Student: The target is a GGDEF domain-containing protein from Actinomycetota.

Target sequence: MSNLMEKSIFEPISHDGRHDSLTNLLSPPLYYLEMTRELARFQRSAIELCAIRLELPAASSVDEIVAFADVLSNSARAEDLIARVGEFEFALLVRGDINVVEKFIARIDFKIEISYACVTPKAGEVTLELLNRLDKIELTRATTTLA

Starting minibinder: MEKEVEKLKIKLRGKEVKILSFGSLDFPRIGLMIIEATVELDGKKKIVLLFIQNGNGTVLLYGDDGENVEAFISKDDKNVEVELEER

In silico complex, binder last:
């Protein structure tokens, strides 16, 4: 409580507000802004979009987080949005349906357990509503095997 | 673990901005709260987006063009106050 009151004189958490300092992936604000633009653009054209939540295990090291971010960047297309939204959590927006997402996850060659959830937008759905629905979807484990 | 915003105050250059409506979404697992407020600035409706994460915050002033602004955010229990800084 008191920490937030004291921060009234502090600068915002990120000077850039655009990219994550560890991975250089999108920040949460820029991800939200770009997702809002994509939703507005494609809902009228019936082009399919899928929002994805990806999580690494809480025991993941910094090196593993950075390596995973590189794998995501190398696996995604230029038009895809990739963000780091928490210490172990990533958010994506890709074109396609659930099958495209499953193939994308299957292409990720990463030795650590990955869990994900995804959702497609509804007609007229705004960004906050979509993110709320995605947040409530139970995570699905990818086929990474633990020792 | 739930975090809610019950009262929101937005100021620009020390003056309160009229808030027409607002909603919030809390993501406790990543320490993130998103607040979306519709405000009236200079007779026009604008959207203010607040991203408060791990006790720090980022503000986007979003209109037709998606403008970014710097801001100072303080939170006291379920009350959030934002001081916008115009660029």
């Amino acid at each position: 409580m008191s920490n937030l009151m004291e921060k009234s004189i502090f600068e915002p958490i990120s000077h850039d507000g655009r990219h994550d300092s560890l991975t250089n992936l999108l920040s949460p604000p820029l991800y939200y802004l770009e997702m809002t633009r994509e939703l507005a653009r494609f809902q009228r054209s019936a082009i399919e979009l899928c929002a994805i939540r990806l999580e690494l295990p809480a025991a993941s090291s910094v090196d593993e987080i950075v390596a995973f971010a590189d794998v995501l960047s190398n696996s995604a297309r230029a038009e895809d949005l990739i963000a780091r939204v928490g210490e172990f959590e990533f958010a994506l927006l890709v074109r396609g349906d659930i099958n495209v997402v499953e193939k994308f996850i299957a292409r990720i060659d990463f030795k650590i357990e990955i869990s994900y959830a995804c959702v497609t937008p509804k007609a007229g759905e705004v960004t906050l509503e979509l993110l709320n629905r995605l947040d409530k979807i139970e995570l699905t484990r990818a086929t990474t095997t633990l020792a | 673990m739930e975090k809610e915003v019950e009262k929101l105050k937005i100021k620009l250059r020390g003056k309160e901005v009229k808030i027409l409506s607002f909603g919030s979404l809390d993501f406790p697992r990543i320490g993130l709260m998103i607040i979306e407020a519709t405000v009236e600035l200079d007779g026009k409706k604008k959207i203010v987006l607040l991203f408060i994460q791990n006790g720090n915050g980022t503000v986007l002033l979003y209109g037709d063009d998606g403008e970014n602004v710097e801001a100072f955010i303080s939170k006291d229990d379920k009350n959030v106050e934002v001081e916008l800084e115009e660029r």

Every structure and effect on binding described here comes from computation, not experiment.

What does F27Y/D76P do to the binder?

Tutor: Predicted affinity falls. On the binder's second strand, Tyr27 rests against target Asp135 just as Phe27 does, and loop position 76 has no steady contact either way. The binder shifts, and its Thr58 leaves target Pro29. Either the added hydroxyl or the stiffer loop could be responsible.

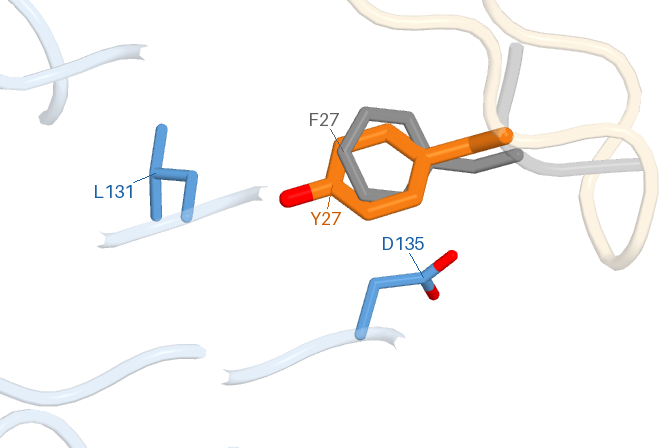
F27Y near target Leu131 and Asp135, with the old side chain gray, the new one orange and target residues blue. In every panel, a dashed line is a polar contact in that particular model; only those that persist from model to model count as bonds in the text.

Student: What about N56R/N68T?

Tutor: Predicted binding is essentially unchanged, so we keep the starting design. Arg56, on the binder's fifth strand, gives up the contact Asn56 makes with target Lys7. Loop residue 68 goes from grazing target Leu33 to grazing Gly17. The binder moves and its Phe27 gains target Leu131, perhaps offsetting the loss.

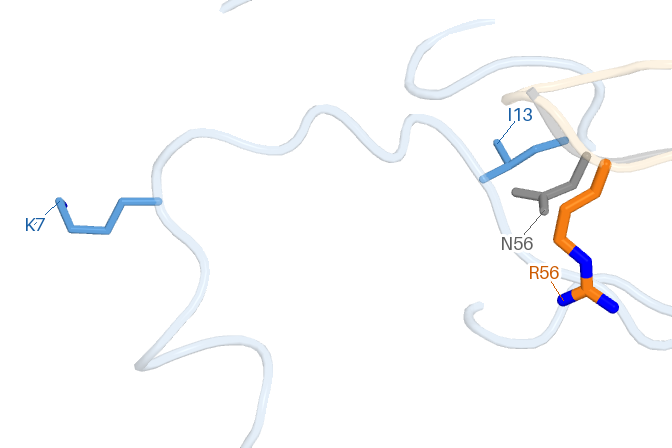
N56R with target Lys7 and Ile13.

Student: And F27H/K75I?

Tutor: That is expected to hurt badly. No reliable bound arrangement emerges, so there are no new contacts to inspect. Binder loop residue Lys75 has no steady contact to lose, which casts suspicion on the more polar histidine replacing Phe27 beside target Asp135.

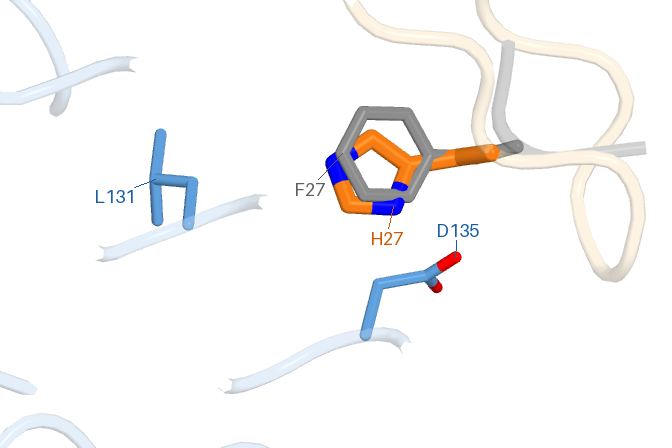
F27H with target Leu131 and Asp135.

Student: How does L25I/R29P fare?

Tutor: It is far inferior by the score, again without a trustworthy complex. Binder Leu25, on the second strand, normally lies against target Leu128, Leu131 and Asn132, while loop residue Arg29 forms salt bridges with target Glu55, Glu89 and Asp135. Proline removes that charge and constrains the backbone, though isoleucine's different branching may also matter.

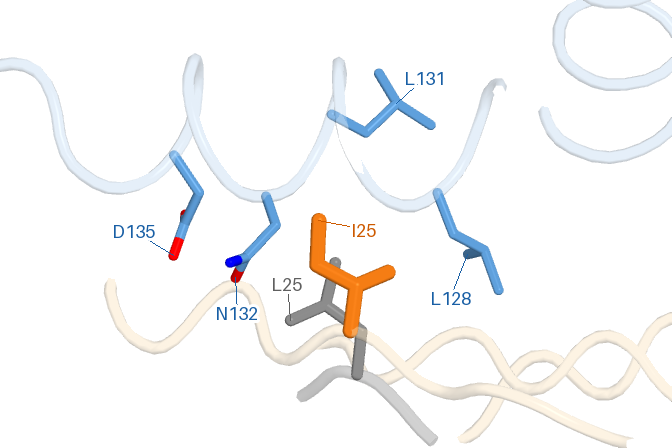
L25I with target Leu128, Leu131, Asn132 and Asp135.

Student: What happens with F27I/G31K?

Tutor: Predicted affinity rises, and this becomes the working design. Binder Ile27 keeps the contact with target Asp135, while position 31, on the third strand, has no steady partner before or after. The binder settles differently, possibly because a compact aliphatic group fits better than a ring, but the contacts don't explain the gain.

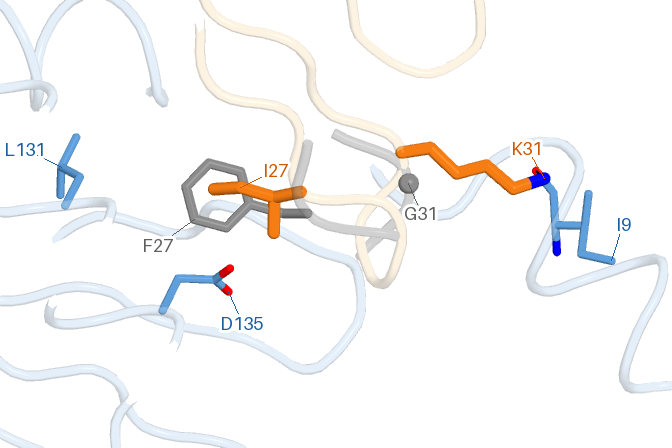
F27I/G31K with target Ile9, Leu131 and Asp135.

Student: Suppose we restore the glycine, in K31G/T58S?

Tutor: Predicted binding stays about level, and the working design stands. Binder position 31 still lacks a steady contact, and Ser58, on the fifth strand, loses threonine's faint contacts with target His15, Gly17 and Pro29. Lys31 looks dispensable, which points to Ile27 for the earlier gain, unless the two changes here cancel.

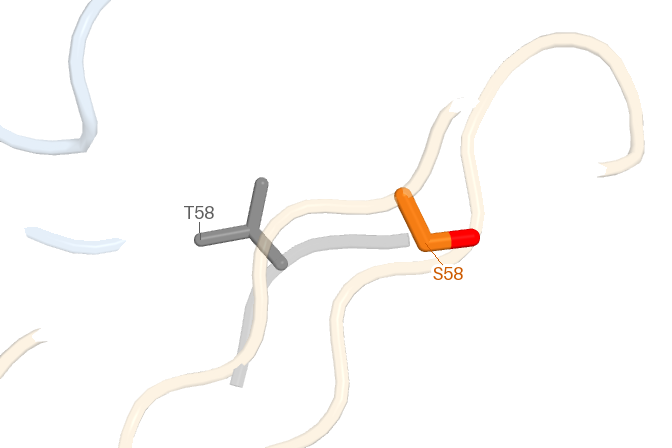
T58S, with the old binder laid onto the new pose and no target residue close enough to draw.

Student: What does E36T/F51Y give?

Tutor: Predicted binding is sharply reduced, and the binder cannot be placed with confidence. In the working design, its third-strand Glu36 hydrogen-bonds to target Tyr32, and its fourth-strand Phe51 covers target Pro28, Pro29 and Tyr32. Threonine may be too short for that bond, and tyrosine brings a hydroxyl to a largely nonpolar patch.

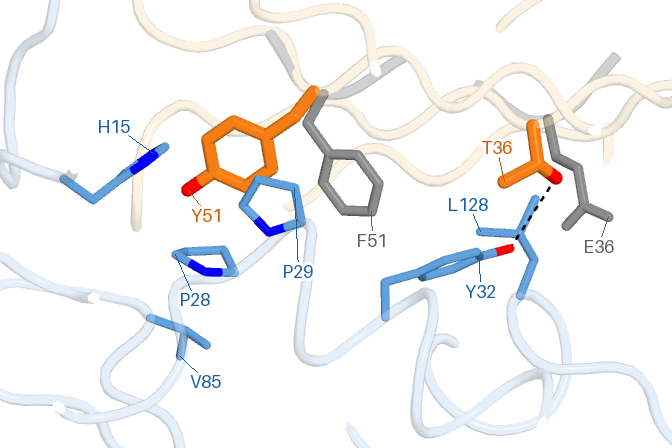
E36T/F51Y with target Pro28, Pro29 and Tyr32 among the surrounding residues.

Student: And I34F/F51H?

Tutor: This variant is inferior by the score. On the binder's third strand, Ile34 bridges target Tyr32 and Leu128; Phe34 keeps Tyr32 but trades Leu128 for Pro28. Binder His51 retains both prolines and hydrogen-bonds to target His15, yet leaves Tyr32. The new bond apparently fails to make up for the altered packing.

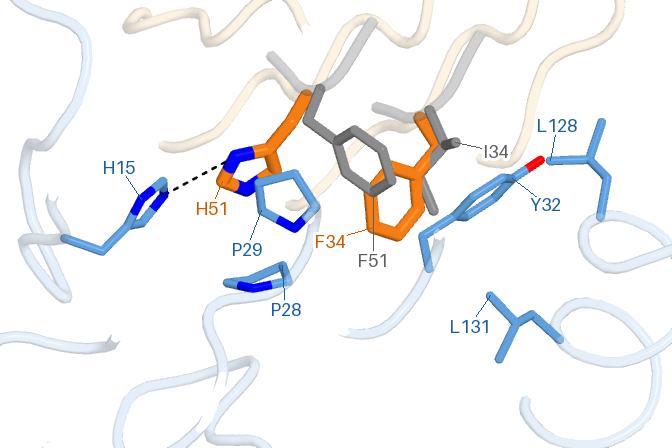
I34F/F51H with target His15, Pro28, Pro29, Tyr32 and Leu128.

Student: How about A71L/D76I?

Tutor: It is expected to help, and both changes enter the working design. On the binder's sixth strand, Leu71 reaches target loop residue Gly17, where alanine makes no steady contact. Glycine leaves its backbone exposed, so a longer side chain can plausibly lie against it. Binder Ile76 has no steady partner, and Asn54 leaves target Pro12 as the pose adjusts. Leu71 is the likelier contributor, though it isn't tested alone.

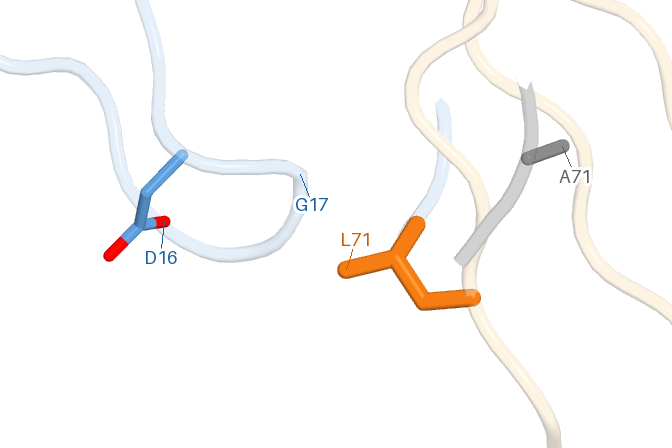
A71L near target Asp16 and Gly17, with the old binder laid onto the new pose.

Student: What comes of I27Q/F51L?

Tutor: Predicted affinity falls steeply. Binder Gln27 adds a hydrogen bond to target Asp135, while Leu51 keeps target Pro28 and Pro29 but loses Tyr32. The binder shifts, and its Gln53 loses both its contact with target Ile13 and its hydrogen bond to the Val85 backbone. A bond gained locally can accompany losses elsewhere.

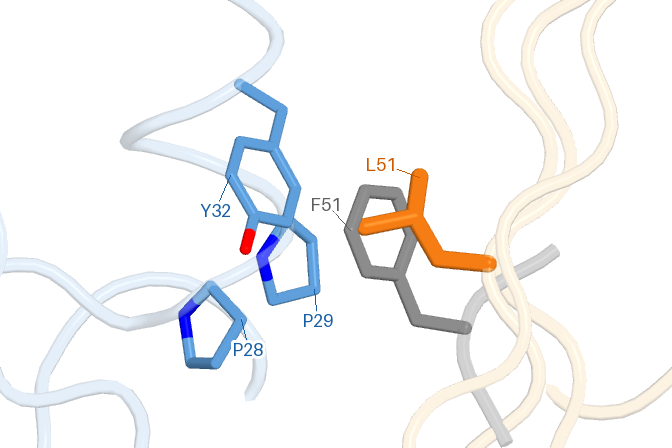
F51L with target Pro28, Pro29 and Tyr32.

Student: And F51V/N68L?

Tutor: Predicted binding is improved, making this the working design. Binder Val51 touches only target Pro29, but in the adjusted pose binder Leu32 meets Pro28. Leu68 lies against target Leu33, a natural hydrophobic pairing, where asparagine has no steady contact. So position 51 needn't be aromatic, at least alongside Leu68; the credit belongs to the pair.

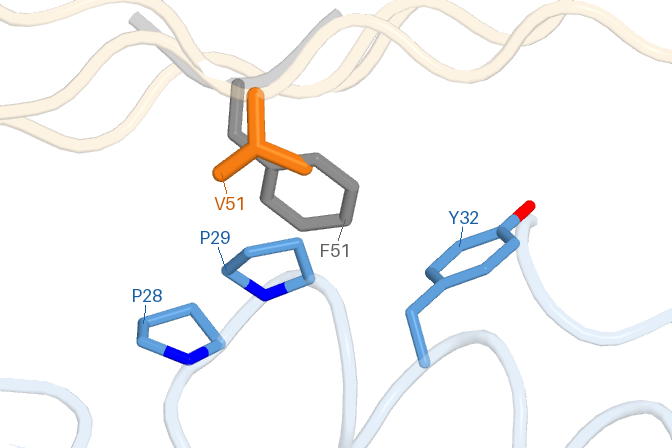
F51V with target Pro28, Pro29 and Tyr32.

Student: What is the effect of L49M/L68Y?

Tutor: It is expected to hurt considerably. On the binder's fourth strand, Leu49 contacts target Pro29 and Tyr32; Met49 swaps Pro29 for Leu33. Binder Tyr68 keeps Leu33, adds target Leu30 and hydrogen-bonds to target Arg18. However, binder Glu36 moves its hydrogen bond from target Tyr32 to Thr36, and binder Leu71 leaves Gly17. The longer side chains may be displacing useful neighbors.

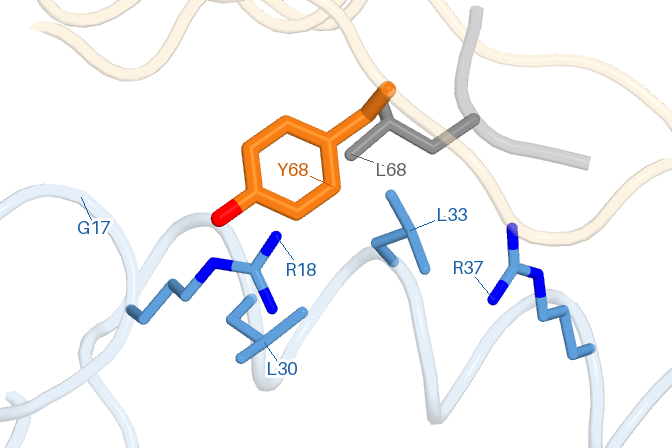
L68Y with target Gly17, Arg18, Leu30, Leu33 and Arg37.

Student: What if we add positive charges with I27K/L68R?

Tutor: Predicted affinity drops a long way. Binder Lys27 forms salt bridges with target Glu89 and Asp135, but binder Arg29 loses those same bridges as the pose shifts, so lysine seems merely to take over its partners. Binder Arg68 abandons target Leu33 and sits near target Arg18, where like charges should repel.

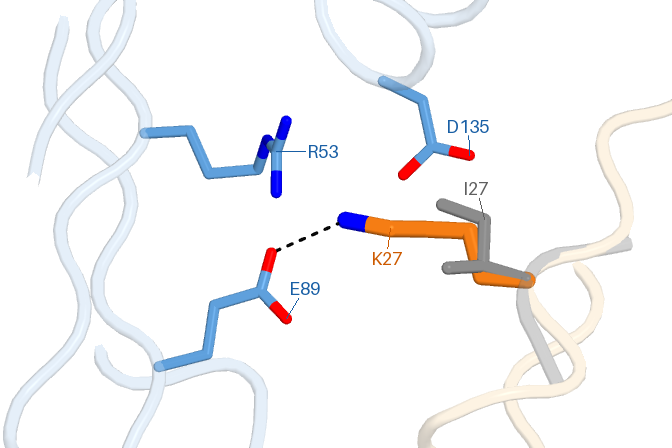
I27K with target Arg53, Glu89 and Asp135.

Student: Both changes in I34L/L49M are conservative. How do they do?

Tutor: The variant is much inferior by the score. Binder Leu34 keeps target Tyr32 and Leu128, while Met49 keeps Tyr32 but exchanges Pro29 for Thr127. The binder moves, its Glu36 again loses Tyr32, and its Leu32 slips from Pro28 to Tyr32. Binder Glu2 also approaches the like-charged target Asp135. Shape appears to matter here as well as hydrophobicity.

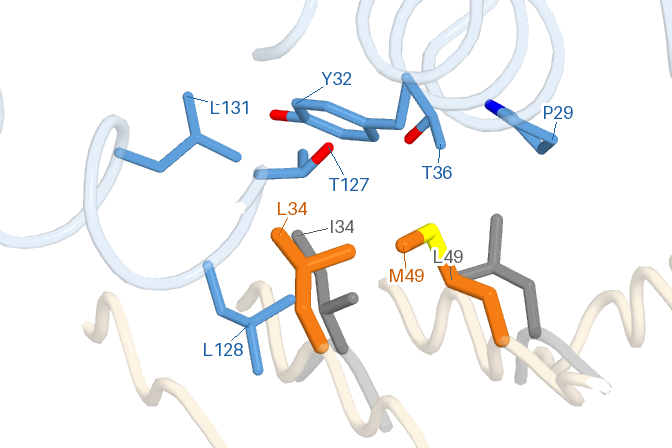
I34L/L49M with target Pro29, Tyr32, Thr127 and Leu128.

Student: And L49M/L60M?

Tutor: Predicted binding is greatly reduced. Met60, on the binder's fifth strand, preserves leucine's contacts with target Pro29 and Leu33. Binder Met49 loses Pro29, and once more Glu36 lets go of target Tyr32. Binder Asn56 gains a hydrogen bond to target Glu11, to little apparent benefit. The same losses in three Met49 variants implicate methionine there, although it never appears alone.

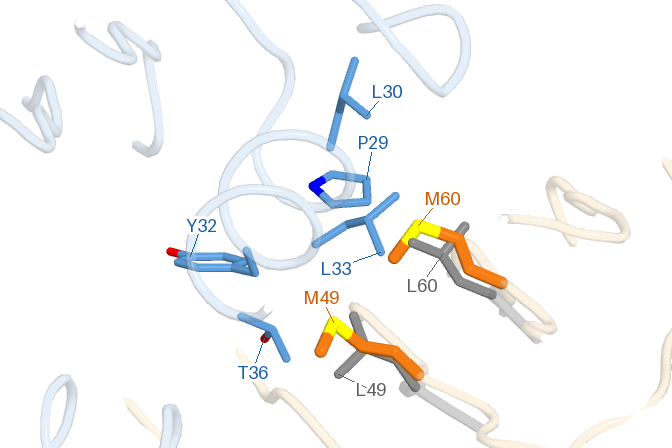
L49M/L60M with target Pro29, Leu30, Tyr32, Leu33 and Thr36.

Student: What does I34V/Y62K do?

Tutor: Predicted affinity falls markedly. Binder Val34 still reaches target Tyr32 and Leu128, but fifth-strand Lys62 loses tyrosine's contact with target Leu33. Binder Leu32 and Leu60 also leave target Pro28 and Pro29, respectively, and the Gly66 backbone loses its hydrogen bond to target Arg37. A charged, flexible lysine is probably a poor substitute for a ring against leucine, though the smaller valine may contribute.

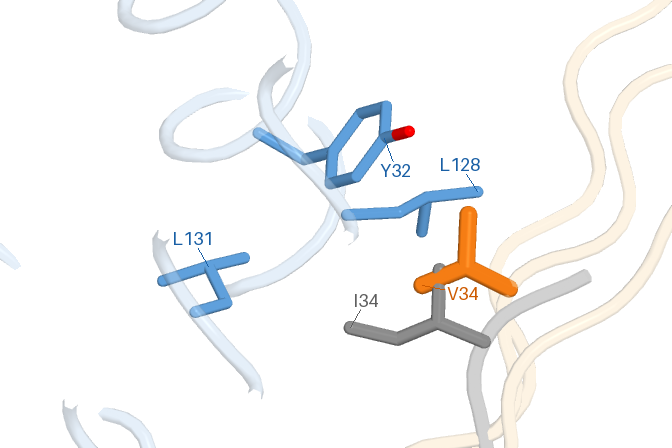
I34V with target Tyr32, Leu128 and Leu131.

Student: How does I30K/L68Y turn out?

Tutor: It is expected to hurt substantially. Binder loop residue Ile30 nestles against target Val85, Gly86 and Glu89. Lys30 instead touches target Phe10 and forms salt bridges with Glu89 and Asp135, while binder Arg29 loses Glu89 in the shifted pose. Binder Tyr68 again reaches target Arg18, Leu30 and Leu33. As with Lys27, the added charge seems to compete with Arg29, and here it also sacrifices nonpolar packing.

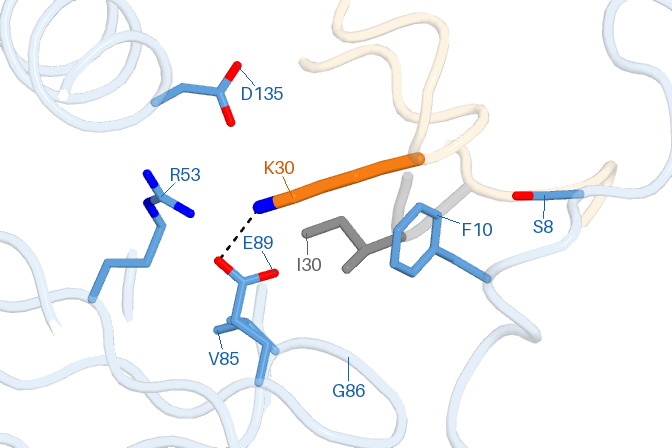
I30K with target Phe10, Val85, Gly86, Glu89 and Asp135.

Student: Which design is best overall?

Tutor: The one carrying F27I/G31K, A71L/D76I and F51V/N68L. Its modelled interface is confident, and its predicted binding is far better than that of the starting design.

Final sequence: MEKEVEKLKIKLRGKEVKILSFGSLDIPRIKLMIIEATVELDGKKKIVLLVIQNGNGTVLLYGDDGELVELFISKIDKNVEVELEER

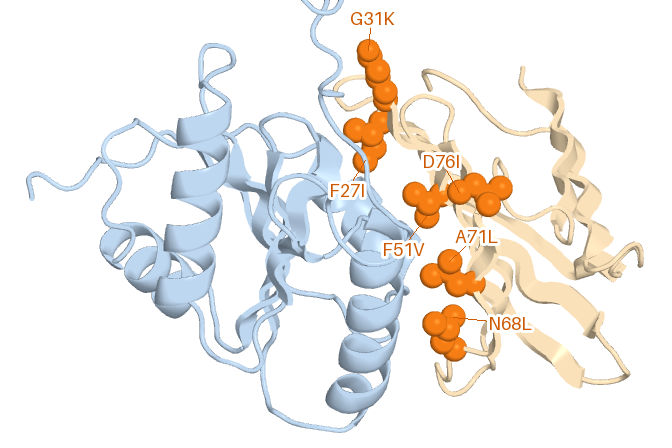
The whole final complex, with the target pale blue, the binder pale orange and side chains that differ from the start as orange spheres.

Student: So what does this target want from a binder?

Tutor: The predictions favor a mostly hydrophobic sheet face against the target's helical Pro28, Pro29, Tyr32 and Leu33. Binder Leu32, Ile34, Leu49, Val51, Leu60 and Tyr62 supply it, with Leu68 and Leu71 extending it to target Leu33 and Gly17. Nearby, aliphatic side chains suit binder position 25 against target Leu128 and Leu131, position 27 beside Asp135, and position 30 against Val85 and Gly86.

The favored polar contacts are specific: binder Arg29 with target Glu89 and Asp135, Glu36 with Tyr32, Gln53 with the Val85 backbone, and the Gly66 backbone with Arg37.

Since the changes come in pairs, individual blame is uncertain. Still, the predictions argue against polar residues at binder position 27, lysine at 30 or 62, methionine at 49, and tyrosine or arginine at 68. They also discourage replacing Arg29, Ile34 or Glu36, and adding a hydrogen bond or salt bridge at the expense of contacts already in place.